Engineer: What surface does this antibody Fv cover on the ferredoxin reductase component of 3-ketosteroid-9-alpha-monooxygenase from Mycobacteriaceae?

The target sequence is: MFKSLDSDPFAAVVIEEDDSDQEPATAVVTLDGTTHEVRWPRSATLLDVLLDKGLDAPFSCREGHCGACAVLKKSGDVEMKINDVLEPSDLEEGLILGCQATPVSDSVEVTYDE

The starting design is: VH: QVQLVQSGAEVKKPGSSVKVSCKASGGSFSNYIVSWVRQAPGQGLEWMGWIYPGSGTTNYAQKFQGRVIITADESSNTAYMELNSLKSEDTAVYYCAKEEDNYYGGRRSSNAADMAIWGQGTMVTVSS VL: DIVLTQTPLSLPVSLGDQASISCRSSQSRGEILRRWRLHWYLQKPGQSPKLLIYKASNRASGVPDRFSGSGSGTDFTLKISRVEAEDLGVYFCSQLSDSASITFGAGTKLELK

Analyst: Mostly loops, with many acidic side chains. With each chain numbered sequentially, the site takes in target Pro58 to Leu72, Asp84 to Leu95, Asp32 and the tail ending at Glu114. The heavy chain lies around target Cys66 and Asp84, while light CDR-L1 covers a hydrophobic patch and reaches the tail. None of these antibodies has been made or assayed, so the structures and binding effects are all predictions.

Engineer: What does the first step, light p.Gly30Asn, do?

Analyst: It is computed to be favorable. Glycine at this CDR-L1 position offers only a backbone hydrogen bond to target Tyr112. Asparagine keeps it, adds hydrogen bonds to the backbone of target Thr111, Tyr112 and Asp113, and rests against target Leu72 and the tail. That probably outweighs light Ile32 losing its hold on target Glu114. The substitution is carried forward.

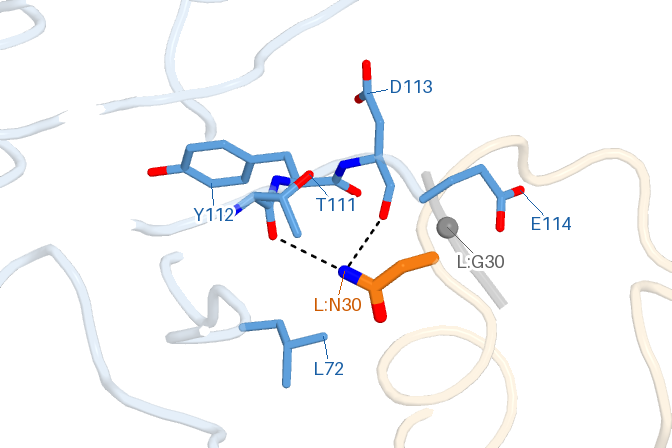
Light p.Gly30Asn, with the old residue in gray, the new in orange, and target Leu72 and Thr111 to Glu114 in blue. Throughout, dashed lines are the polar contacts of just the one model drawn; the text goes by what most predictions agree on, which may be fewer bonds.

Engineer: And adding heavy p.Asp114Leu, in CDR-H3?

Analyst: That comes out ahead in the prediction and joins the best design so far. Neither residue has a steady contact with the target, so any benefit seems indirect. Heavy Ala112 now meets target Val85, and light Ala100 meets target Ala68, suggesting that the loops settle differently.

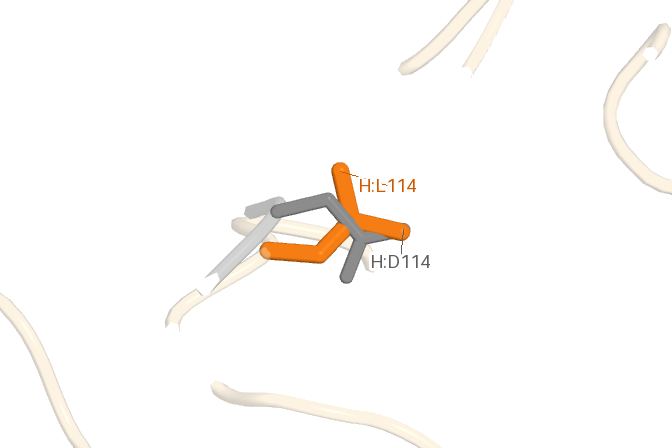
Heavy p.Asp114Leu, with no target residue near enough to draw.

Engineer: How about light p.Asp98Ser, in CDR-L3?

Analyst: It is strongly disfavored by the calculation, so aspartate stays. Both residues lie against target Pro58, which leaves the result unexplained locally. Elsewhere, light Arg37 gains hydrogen bonds to the backbone of target Gly67 and Ala68, but light Asn30 loses contacts with target Tyr112 and Asp113. The aspartate may help position neighboring CDR-L1.

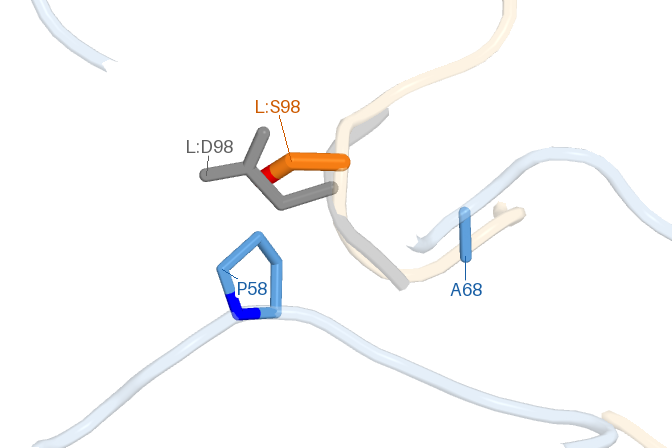
Light p.Asp98Ser beside target Pro58 and Ala68.

Engineer: What happens with heavy p.Tyr52Trp and light p.Arg29Met together?

Analyst: The pair comes out far behind in the prediction and is dropped. In heavy CDR-H2, tryptophan touches target Glu63 and His65 but lacks tyrosine's hydrogen bond to that histidine. Light Arg29 forms salt bridges with target Asp32 and Asp113 and leans on target Tyr112, whereas neutral methionine only grazes the tail. Lost charge pairing is a plausible cause, though this step cannot separate the substitutions.

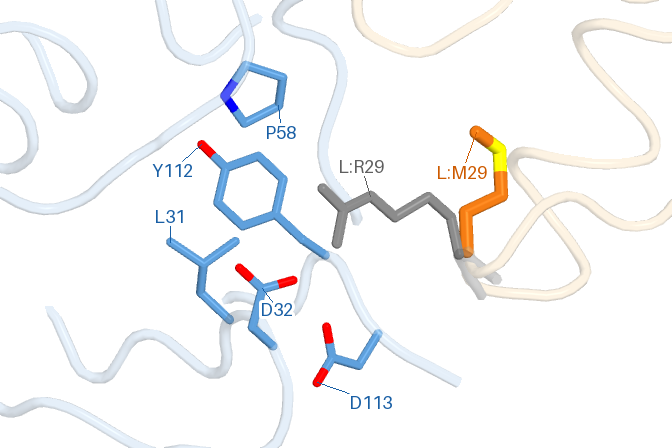
Light p.Arg29Met near target Asp32, Tyr112 and Asp113.

Engineer: And light p.Arg34Met with light p.Ala100Asn?

Analyst: Together they are computed to be very unfavorable, and neither is kept. Methionine gives up light Arg34's salt bridge to target Glu114. Light Ala100 fits against target Cys66 and Ala68; asparagine still touches the latter and hydrogen-bonds to the cysteine's backbone. Meanwhile, heavy Thr57 and light Ser99 lose hydrogen bonds to target Glu63 and Ser60, respectively. Either the missing charge or the added bulk could be responsible.

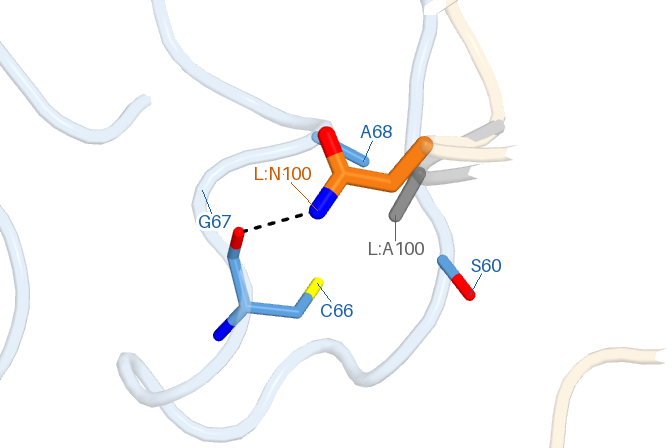
Light p.Ala100Asn with target Ser60, Cys66, Gly67 and Ala68.

Engineer: What does heavy p.Tyr103Lys do?

Analyst: It comes out level with the best design so far in the prediction and is not adopted. Neither side chain at this CDR-H3 position engages the target steadily, which may be why exchanging a ring for a positive charge matters so little.

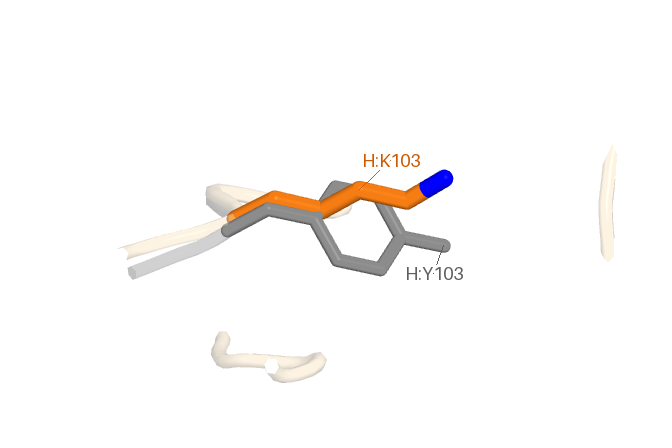
Heavy p.Tyr103Lys, with no target residue within drawing distance.

Engineer: What about light p.Asn30Leu?

Analyst: The calculation strongly disfavors it, and asparagine remains. Leucine is similar in size and still lies against target Leu72 and the tail, but the hydrogen bonds from this position vanish, including the backbone pairing with target Tyr112. Light Arg29 also slips off that tyrosine. A nonpolar side chain seems poorly suited to the tail's exposed backbone groups.

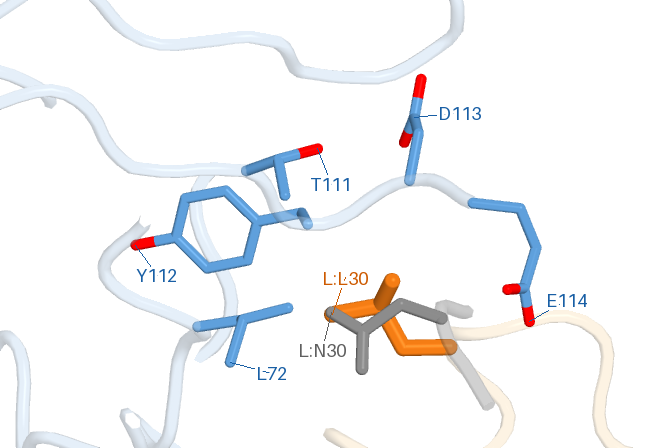
Light p.Asn30Leu alongside target Leu72 and Thr111 to Glu114.

Engineer: And next door, light p.Arg29Tyr?

Analyst: This is computed to be highly unfavorable, so arginine stays. Tyrosine merely brushes target Tyr112 and Glu114, the salt bridges to target Asp32 and Asp113 disappear, and light Asn30 loses some contact with target Tyr112. As a lone substitution, it supports the inference that this acidic spot needs a positive charge, which also fits the methionine result.

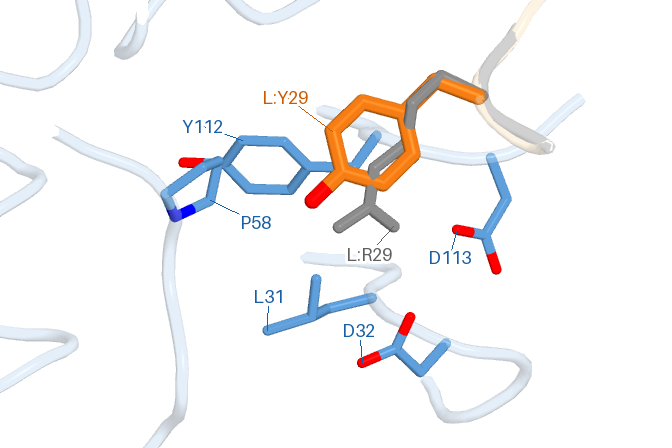
Light p.Arg29Tyr near target Asp32, Tyr112 and Asp113.

Engineer: How does the step with heavy p.Glu99Arg and heavy p.Tyr103Thr fare?

Analyst: It is favored by the calculation, and both CDR-H3 substitutions enter the best design so far. Heavy Glu99 hardly reaches target His65, while arginine hydrogen-bonds to the backbone of target Asp84. Heavy position 103 still has no steady contact. Heavy Asn59 gains a hydrogen bond to target Ser60, and heavy Ala112 pairs backbones with target Cys66, although some contacts go, including heavy Asn102's bond to target Glu87. Reversing a negative charge near an acidic surface makes chemical sense, but arginine's share is not isolated.

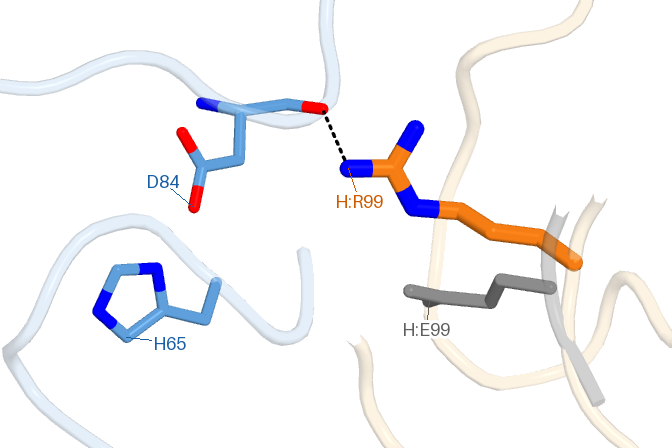
Heavy p.Glu99Arg with target His65 and Asp84.

Engineer: What about heavy p.Ser110Asp plus light p.Asp98Glu?

Analyst: They fall far behind in the prediction and are discarded. Heavy position 110 trades a faint contact with target Val85 for one with target Glu87, potentially bringing like charges together. Glutamate at light position 98 preserves the charge and the contact with target Pro58, but loses the backbone hydrogen bond that aspartate now makes with target Phe59. Heavy Ala112 also lets go of target Cys66. Either substitution may contribute.

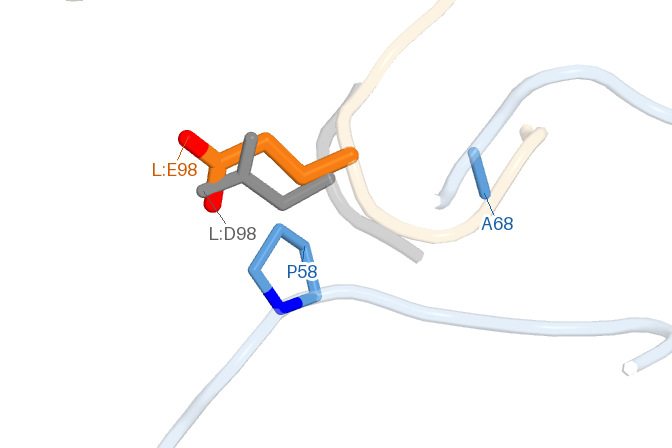
Light p.Asp98Glu beside target Pro58 and Ala68.

Engineer: And light p.Ser99Val?

Analyst: Its computed effect is about neutral, so serine is retained. Both residues hydrogen-bond to target Ser60 through their own backbone, which probably explains the tolerance for a different side chain.

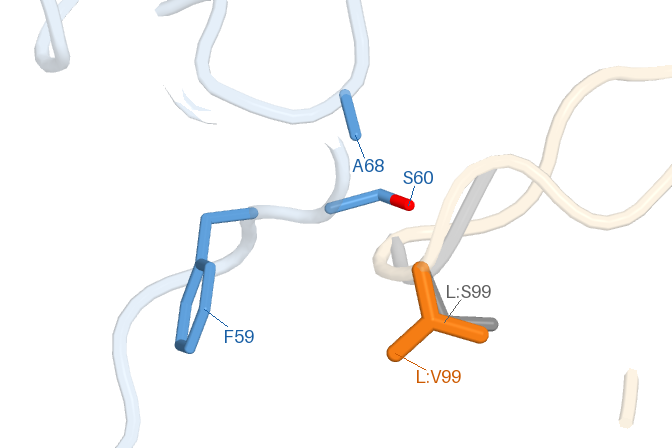
Light p.Ser99Val near target Phe59, Ser60 and Ala68.

Engineer: What comes of heavy p.Ser109Phe with light p.Asp98Tyr?

Analyst: The combination is heavily disfavored by the calculation and is set aside. Phenylalanine spreads along target Asp84 to Glu87 but sacrifices serine's hydrogen bond to the target Asp84 backbone. Tyrosine keeps touching target Pro58 and loses the backbone bond to target Phe59. Heavy CDR-H3 gains polar contacts elsewhere, while CDR-H2 loses bonds to target Ser60 and His65. The blame cannot be divided, though replacing light Asp98 again accompanies a large predicted loss.

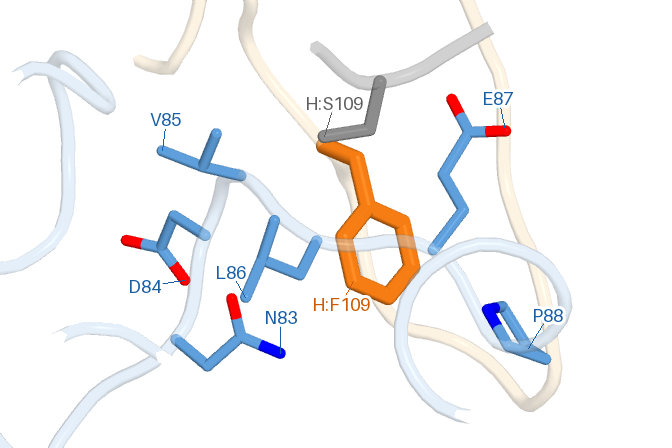
Heavy p.Ser109Phe along target Asn83 to Pro88.

Engineer: How about heavy p.Asn111Gly and light p.Leu96Ala?

Analyst: These come out behind in the prediction and are not kept. Heavy Asn111 skims target Cys66, Gly67 and Val85, and glycine skims only the valine. Shortening light Leu96 removes its contact with target Gly67, and heavy Ala112's backbone bond to target Cys66 also goes. Trimming both side chains may leave this target loop less well supported.

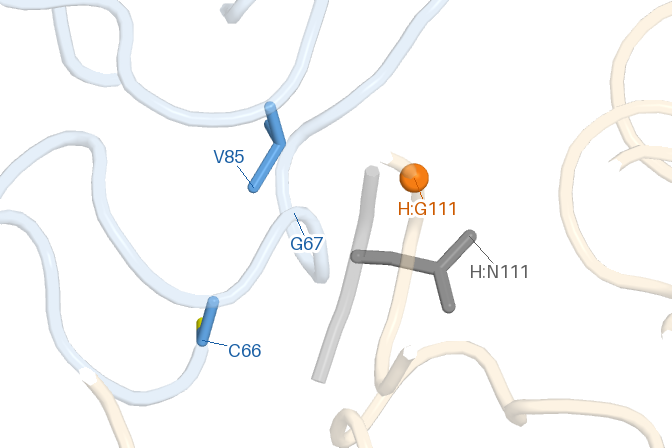
Heavy p.Asn111Gly with target Cys66, Gly67 and Val85.

Engineer: What does light p.Asn30Gly do in the best design so far?

Analyst: The calculation finds little difference, and asparagine is kept. Glycine retains the backbone bond to target Tyr112 but gives up the side-chain contacts, and light Arg29 loses its salt bridge to target Asp113. In apparent compensation, light Glu31 and Ile32 pair backbones with target Glu114. Asparagine's earlier predicted advantage therefore seems to depend on the rest of the design.

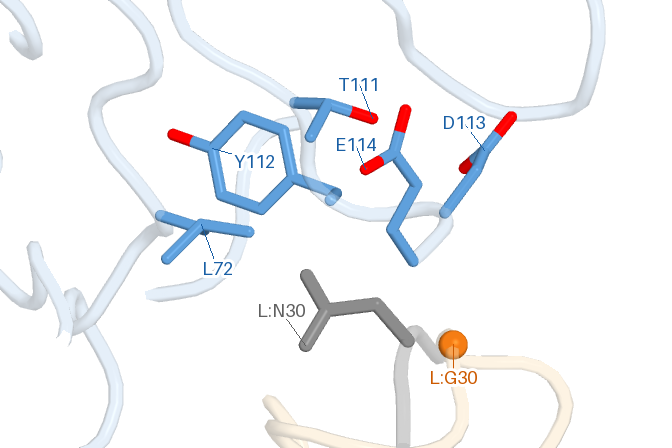
Light p.Asn30Gly alongside target Leu72 and Thr111 to Glu114.

Engineer: Which design is best overall?

Analyst: The one carrying light p.Gly30Asn with heavy p.Glu99Arg, p.Tyr103Thr and p.Asp114Leu. It comes out far ahead of the start in the prediction, with a confidently modelled interface.

Its sequence is: VH: QVQLVQSGAEVKKPGSSVKVSCKASGGSFSNYIVSWVRQAPGQGLEWMGWIYPGSGTTNYAQKFQGRVIITADESSNTAYMELNSLKSEDTAVYYCAKREDNTYGGRRSSNAALMAIWGQGTMVTVSS VL: DIVLTQTPLSLPVSLGDQASISCRSSQSRNEILRRWRLHWYLQKPGQSPKLLIYKASNRASGVPDRFSGSGSGTDFTLKISRVEAEDLGVYFCSQLSDSASITFGAGTKLELK

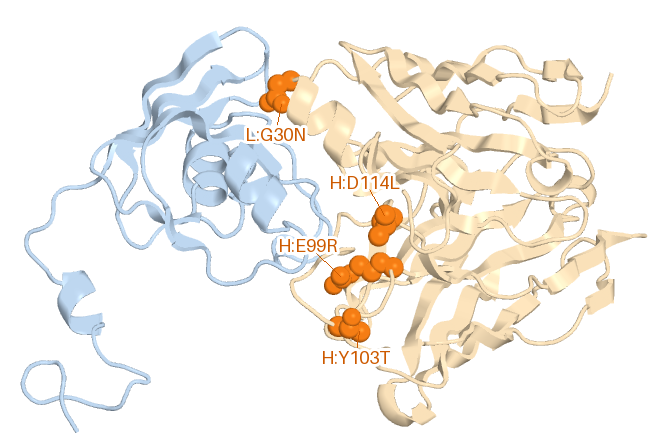
The whole final complex, with the target pale blue, the binder pale orange and side chains that differ from the start as orange spheres.

Engineer: So what does this target want from a binder?

Analyst: The predictions favor positive charge facing its acidic residues and hydrogen bonds to its exposed backbone. The clearest cases for keeping a side chain are light Arg29, facing target Asp32 and Asp113, and light Asp98, beside target Pro58. Light position 30 suits asparagine, or glycine in the final setting. In the heavy chain, the predictions favor Leu114, apparently indirectly, and Arg99 together with Thr103.

The modelled interface also rests on positions never varied here. Hydrophobic light Ile32, Leu33 and Trp36 cover the patch around target Leu95, light Arg35 and Lys55 pair with nearby target acids, and heavy Ile33 and Trp50 cover target Cys66. Heavy position 103 and light position 99 appear tolerant.

The predictions argue against removing light Arg29's charge, replacing light Asp98, putting leucine at light position 30, or shrinking heavy Asn111 and light Leu96 together. They also give no support for trading hydrogen bonds for broader nonpolar contact.